Remodeling an antibody Fv against a DUF2829 domain-containing protein

The surface covered by the binder consisted of one face of a helix and the loops around it, a mixture of charged, polar and nonpolar side chains. It belonged to a DUF2829 domain-containing protein from Bacillota, and the binder was an antibody Fv with a heavy and a light chain.

Target sequence: MGMNFAEALKVMKQGGKVKLPSWGGYWYWDKEKETVMIQCRPQGSEKGELLDIRETKMVEYTLLNVASNEWMLAE

Starting design: VH: DVQLQESGPSLVKPSQTLSLTCSVTGDSIRRGYWSWIRKFPGNRLEYMGYVGYRGRTLYNPSLKSRISITRDTSKNQYYLDLNSVTTEDTATYYCANEQKEYWGQGTLVTVSA VL: DIVLTQSPATLSVTPGNSVSLSCRASQSIEPFLHWYQQKSHESPRLLIKYAFTRASGIPSRFRGRGRGTRFRLSINSVETEDFGMYFCQQLFDDVYTFGGGTKLEIK

The light chain lay over the target's helical residues Glu7, Lys10, Val11 and Gln14 and reached Met1 and Leu73. The heavy chain mainly faced the target loop bearing Lys31 and Glu32. Binder residues are marked heavy or light and numbered sequentially along each chain, not by an antibody scheme. All structures and outcomes described here were computed, and none was measured.

Step 1. The variant with glutamate in place of light Tyr50 and glutamine in place of light Tyr96 was predicted to bind far more weakly than the starting design. Light Tyr50, in CDR-L2, had packed against target Val11 and Leu73 and formed a hydrogen bond to Gln14, whereas light Tyr96, in CDR-L3, had only grazed Gln14. The variant had no reliable pose. A carboxylate probably suited the nonpolar patch poorly, although the replacements could not be judged separately.

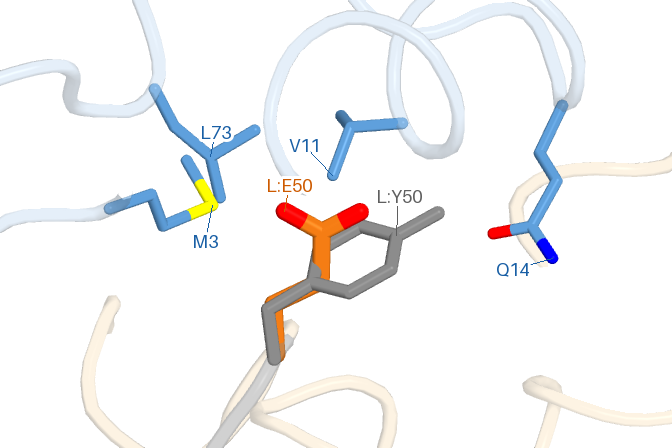
Glutamate in place of light Tyr50, overlaid on the earlier pose near target Val11, Gln14 and Leu73, with the old side chain gray, the new one orange and target residues blue. The close-ups each come from a single predicted structure, whose polar contacts are dashed; some don't hold up in repeat predictions, and the text doesn't count them.

Step 2. With aspartate in place of heavy Tyr53 and isoleucine in place of light Tyr50, the modeled binder engaged the target far less strongly than the starting design did. Heavy Tyr53, in CDR-H2, had rested against target Lys31 and Glu32. Isoleucine offered a nonpolar surface but no hydrogen-bonding group for target Gln14. With no dependable pose, neither replacement could be singled out.

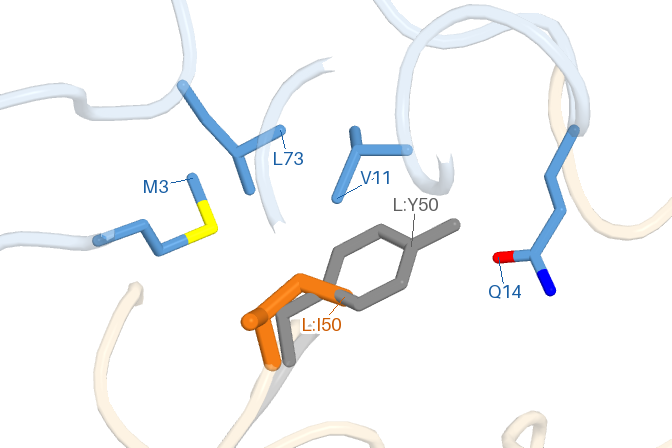
Isoleucine in place of light Tyr50, overlaid on the earlier pose near target Val11, Gln14 and Leu73.

Step 3. For predicted binding, histidine in place of light Pro31 together with isoleucine in place of light Tyr50 was highly detrimental. The proline, in CDR-L1, had lain against target Glu7, and the variant again could not be placed with confidence. The isoleucine shared with step 2 cast suspicion on the loss of the tyrosine.

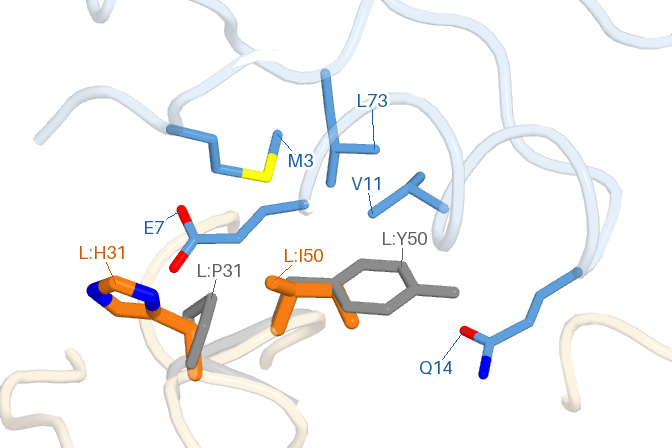
Histidine in place of light Pro31 and isoleucine in place of light Tyr50, overlaid on the earlier pose near target Glu7, Val11, Gln14 and Leu73.

Step 4. Modeling suggested that, with histidine in place of light Leu91, the binder lost much of its affinity. This CDR-L3 residue had formed a hydrogen bond to target Gln14 through its backbone, which histidine could in principle also supply. Yet no convincing pose emerged, and the contacts did not explain why. The starting design remained the best design so far.

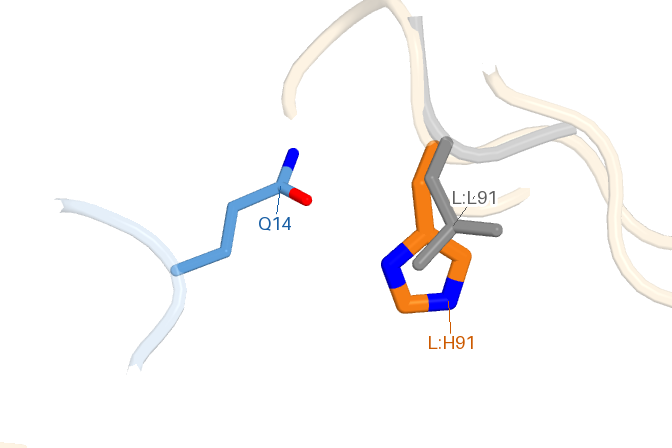
Histidine in place of light Leu91, with target Gln14.

Step 5. The predicted effect of tryptophan in place of light Phe52 and aspartate in place of light Phe92 was strongly positive. In CDR-L2, tryptophan kept the packing against target Met1 and added a hydrogen bond to its backbone, something an indole NH can offer and a phenyl ring cannot. In CDR-L3, aspartate preserved the backbone hydrogen bond to target Lys10 and added a salt bridge with it. Either or both may have produced the gain, and both were carried forward.

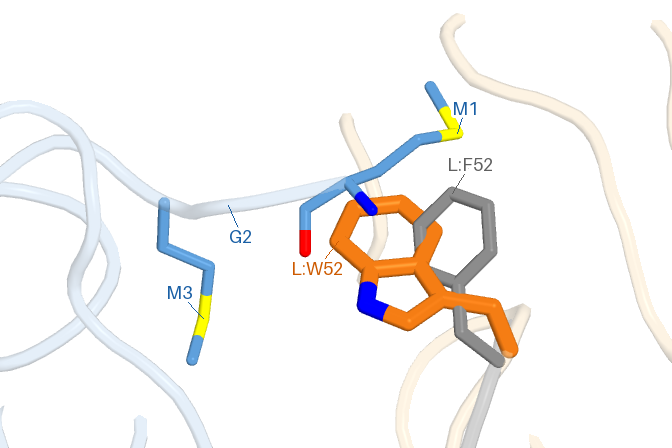
Tryptophan in place of light Phe52, with target Met1, Gly2 and Met3.

Step 6. The variant with aspartate in place of heavy Gly32 and serine in place of light Glu30 was expected to bind more strongly than the best design so far. The glycine, in CDR-H1, had scarcely reached target Lys31, whereas aspartate formed a salt bridge with it. In CDR-L1, serine exchanged a like-charge encounter with target Glu7 for a hydrogen bond. Heavy Arg31 also gained a salt bridge with target Glu32. Better charge matching was the likely explanation, and the pair was kept.

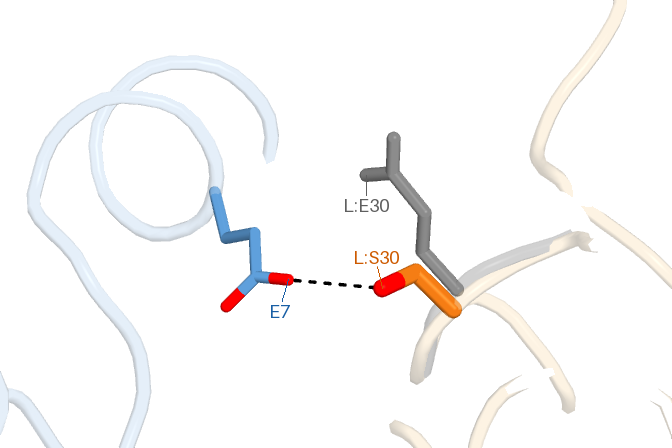
Serine in place of light Glu30, with target Glu7.

Step 7. With phenylalanine in place of light Tyr50, the modeled binder engaged the target far less strongly than the best design so far, and its pose was uncertain. This replacement preserved the ring that had covered target Val11 and Leu73 and removed only the hydroxyl. The result therefore pointed to the hydroxyl, and presumably its hydrogen bond to target Gln14, as an important part of the interface.

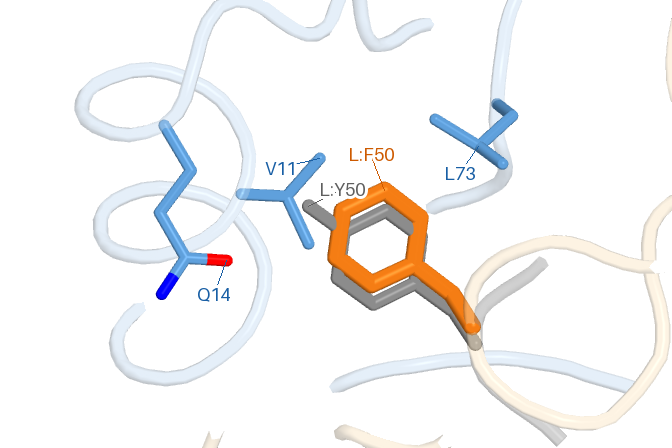
Phenylalanine in place of light Tyr50, with target Val11, Gln14 and Leu73.

Step 8. For predicted binding, phenylalanine in place of heavy Lys100 was beneficial. Neither side chain at this CDR-H3 position made steady contact with the target. Elsewhere, light Lys49 regained its packing against target Leu73, while heavy Arg56 lost a salt bridge with target Glu34 and heavy Gln99 lost a hydrogen bond to the backbone of target Gln14. These mixed changes did not account for the gain, which may have been indirect. The variant became the best design so far.

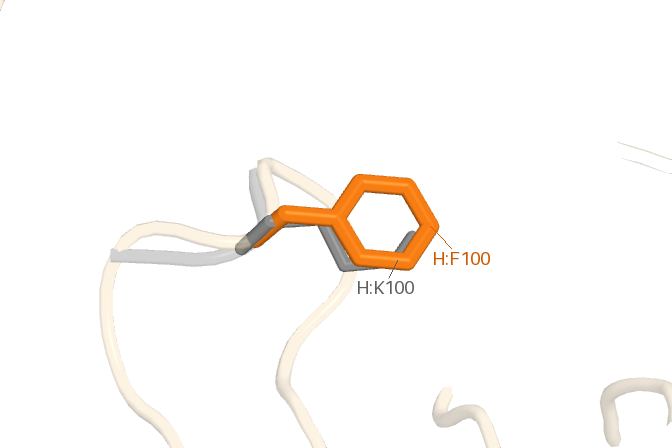
Phenylalanine in place of heavy Lys100, with no target residue near enough to be drawn.

Step 9. Modeling suggested that, with lysine in place of heavy Asp32 and histidine in place of light Tyr50, the binder lost a great deal of affinity. The charge reversal removed the salt bridge with target Lys31. Histidine still packed against target Val11 and Leu73 but made no hydrogen bond to Gln14, perhaps because its polar atoms did not reach as far as the tyrosine hydroxyl. Heavy Gln99 recovered its bond to the target backbone, evidently without compensating.

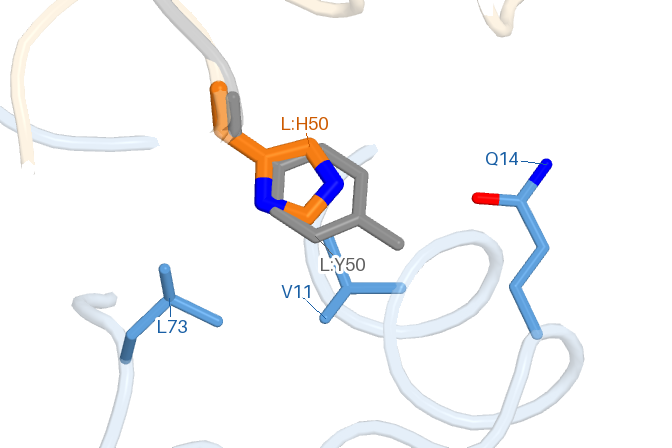
Histidine in place of light Tyr50, with target Val11, Gln14 and Leu73.

Step 10. The predicted effect of methionine in place of light Tyr50 was strongly negative. The flexible side chain maintained contact with target Val11 and Leu73, and the heavy Gln99 bond reappeared, but the hydrogen bond from light position 50 to target Gln14 was gone. Covering the nonpolar patch was apparently not enough.

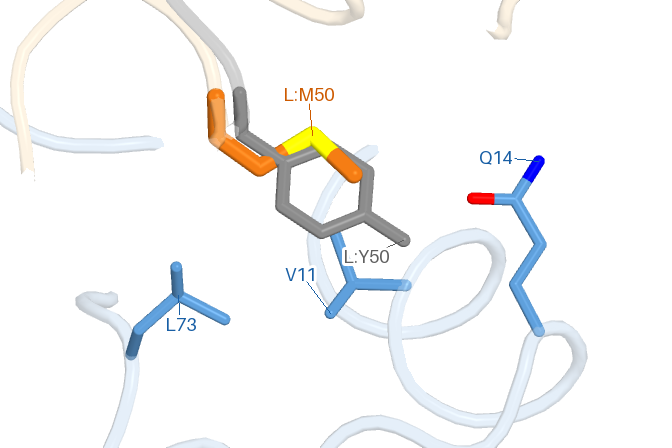
Methionine in place of light Tyr50, with target Val11, Gln14 and Leu73.

Step 11. The variant with isoleucine in place of light Leu91 and tyrosine in place of light Asp92 was predicted to bind more weakly than the best design so far. Both positions kept their backbone hydrogen bonds, to target Gln14 and Lys10 respectively, and light Phe32 gained contact with target Val11. Neutral tyrosine, however, could not sustain the salt bridge with Lys10. That loss was a plausible cause, though the isoleucine may have contributed.

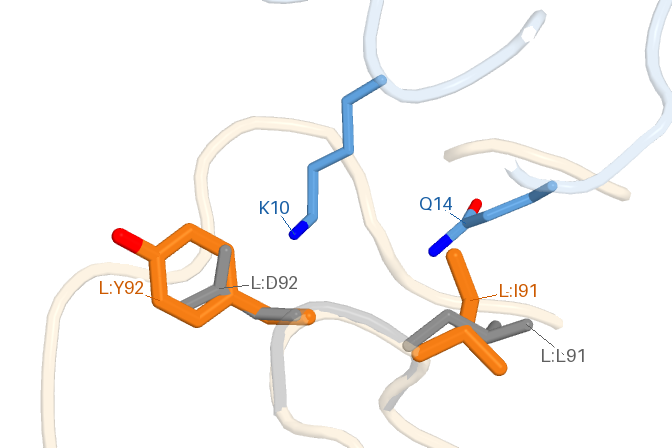
Isoleucine in place of light Leu91 and tyrosine in place of light Asp92, with target Lys10 and Gln14.

Step 12. With leucine in place of light Tyr50, the modeled binder engaged the target far less strongly than the best design so far. Like methionine, leucine packed against target Val11 and Leu73 and offered no hydrogen bond to Gln14. The binder also shifted on the target, suggesting that the tyrosine had helped to fix its orientation.

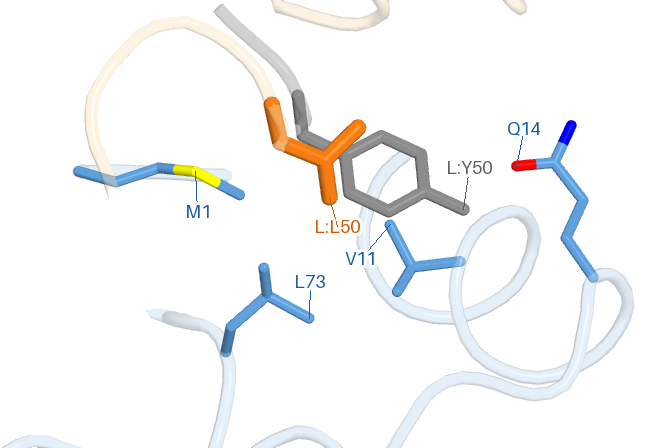
Leucine in place of light Tyr50, with target Met1, Val11, Gln14 and Leu73.

Step 13. For predicted binding, phenylalanine in place of light Tyr50 combined with methionine in place of light Thr53 was highly detrimental. The threonine, also in CDR-L2, had touched target Leu73, a reasonable partner for a longer nonpolar side chain. No trustworthy pose was obtained, however. Since phenylalanine alone had fared similarly, little could be learned about the methionine.

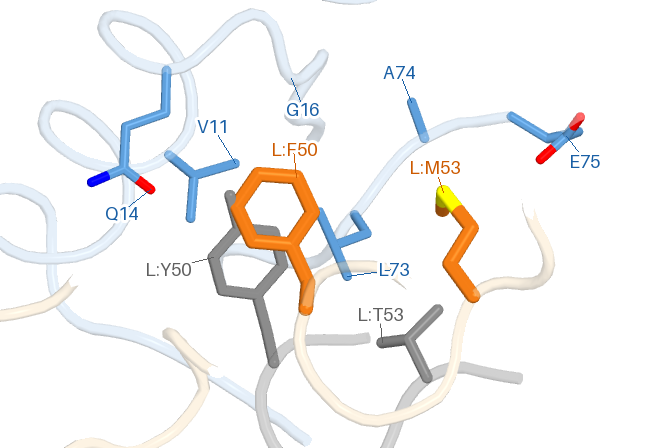
Phenylalanine in place of light Tyr50 and methionine in place of light Thr53, with target Val11, Gln14 and Leu73.

Step 14. Modeling suggested that, with isoleucine in place of heavy Tyr53, the binder roughly retained its affinity. Isoleucine packed against target Lys31 and Glu32, as the tyrosine had. This position seemed to supply mainly a nonpolar surface, for which neither ring nor hydroxyl was required. The replacement brought no clear advantage and was not carried forward.

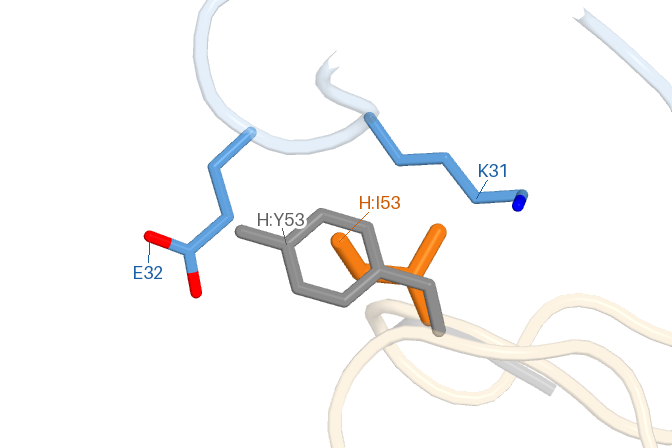
Isoleucine in place of heavy Tyr53, with target Lys31 and Glu32.

Step 15. The predicted effect of phenylalanine in place of light Tyr50 and lysine in place of light Leu91 was strongly negative. Phenylalanine touched target Val11, Gln14, Gly16 and Leu73 but made no hydrogen bond. Lysine kept the backbone bond to Gln14 and also packed against it, while light Phe32 gained contact with Val11 and Gln14. Meanwhile, light Ser30 and Pro31 lost hold of target Glu7, and heavy Glu98 left Gln14. The added packing apparently could not make up for the lost interactions.

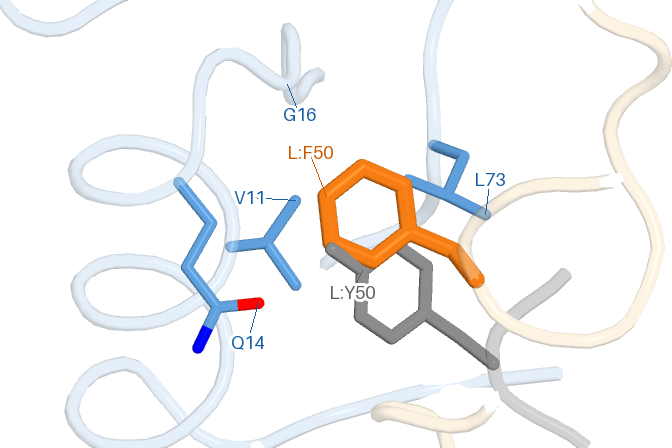
Phenylalanine in place of light Tyr50, with target Val11, Gln14, Gly16 and Leu73.

Step 16. The variant with valine in place of light Tyr50 was expected to bind far more weakly than the best design so far. It had no reliable pose from which to read contacts. Short and nonpolar, valine presumably could neither span target Val11 and Leu73 as the ring had nor bond to Gln14.

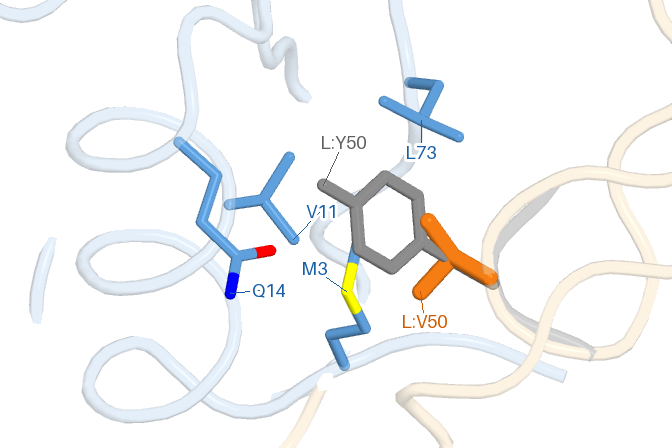
Valine in place of light Tyr50, overlaid on the earlier pose near target Val11, Gln14 and Leu73.

The best design overall was that of step 8, which had a confidently modeled interface and was predicted to bind far better than the start. It carried heavy Asp32 and Phe100 and light Ser30, Trp52 and Asp92.

Final design: VH: DVQLQESGPSLVKPSQTLSLTCSVTGDSIRRDYWSWIRKFPGNRLEYMGYVGYRGRTLYNPSLKSRISITRDTSKNQYYLDLNSVTTEDTATYYCANEQFEYWGQGTLVTVSA VL: DIVLTQSPATLSVTPGNSVSLSCRASQSISPFLHWYQQKSHESPRLLIKYAWTRASGIPSRFRGRGRGTRFRLSINSVETEDFGMYFCQQLDDDVYTFGGGTKLEIK

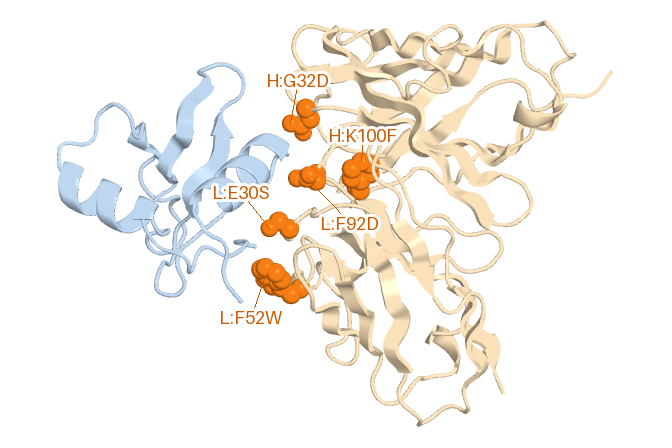
The final complex, with the target pale blue, the binder pale orange and the side chains that differ from the start as orange spheres.

Above all, the predictions favored tyrosine at light position 50, where it covered target Val11 and Leu73 while forming a hydrogen bond to Gln14. Around it they favored complementary charges: light Asp92 for target Lys10, heavy Asp32 and Glu98 for target Lys31, heavy Arg30 and Arg31 for target Glu32, and light Arg67, alongside a small polar Ser30, for target Glu7. Light Trp52 lay against target Met1 and Gly2, although its hydrogen bond was absent from the final model. The gains at these interface positions came from paired replacements, so individual contributions remained uncertain. Heavy position 53 accepted an aromatic or an aliphatic side chain, and phenylalanine was preferred to lysine at heavy position 100 without steady target contact.

The predictions argued against every replacement tried for light Tyr50 and against histidine at light position 91. More tentatively, they disfavored an acidic side chain beside target Glu7, a basic one facing target Lys31, and giving up the salt bridge to target Lys10.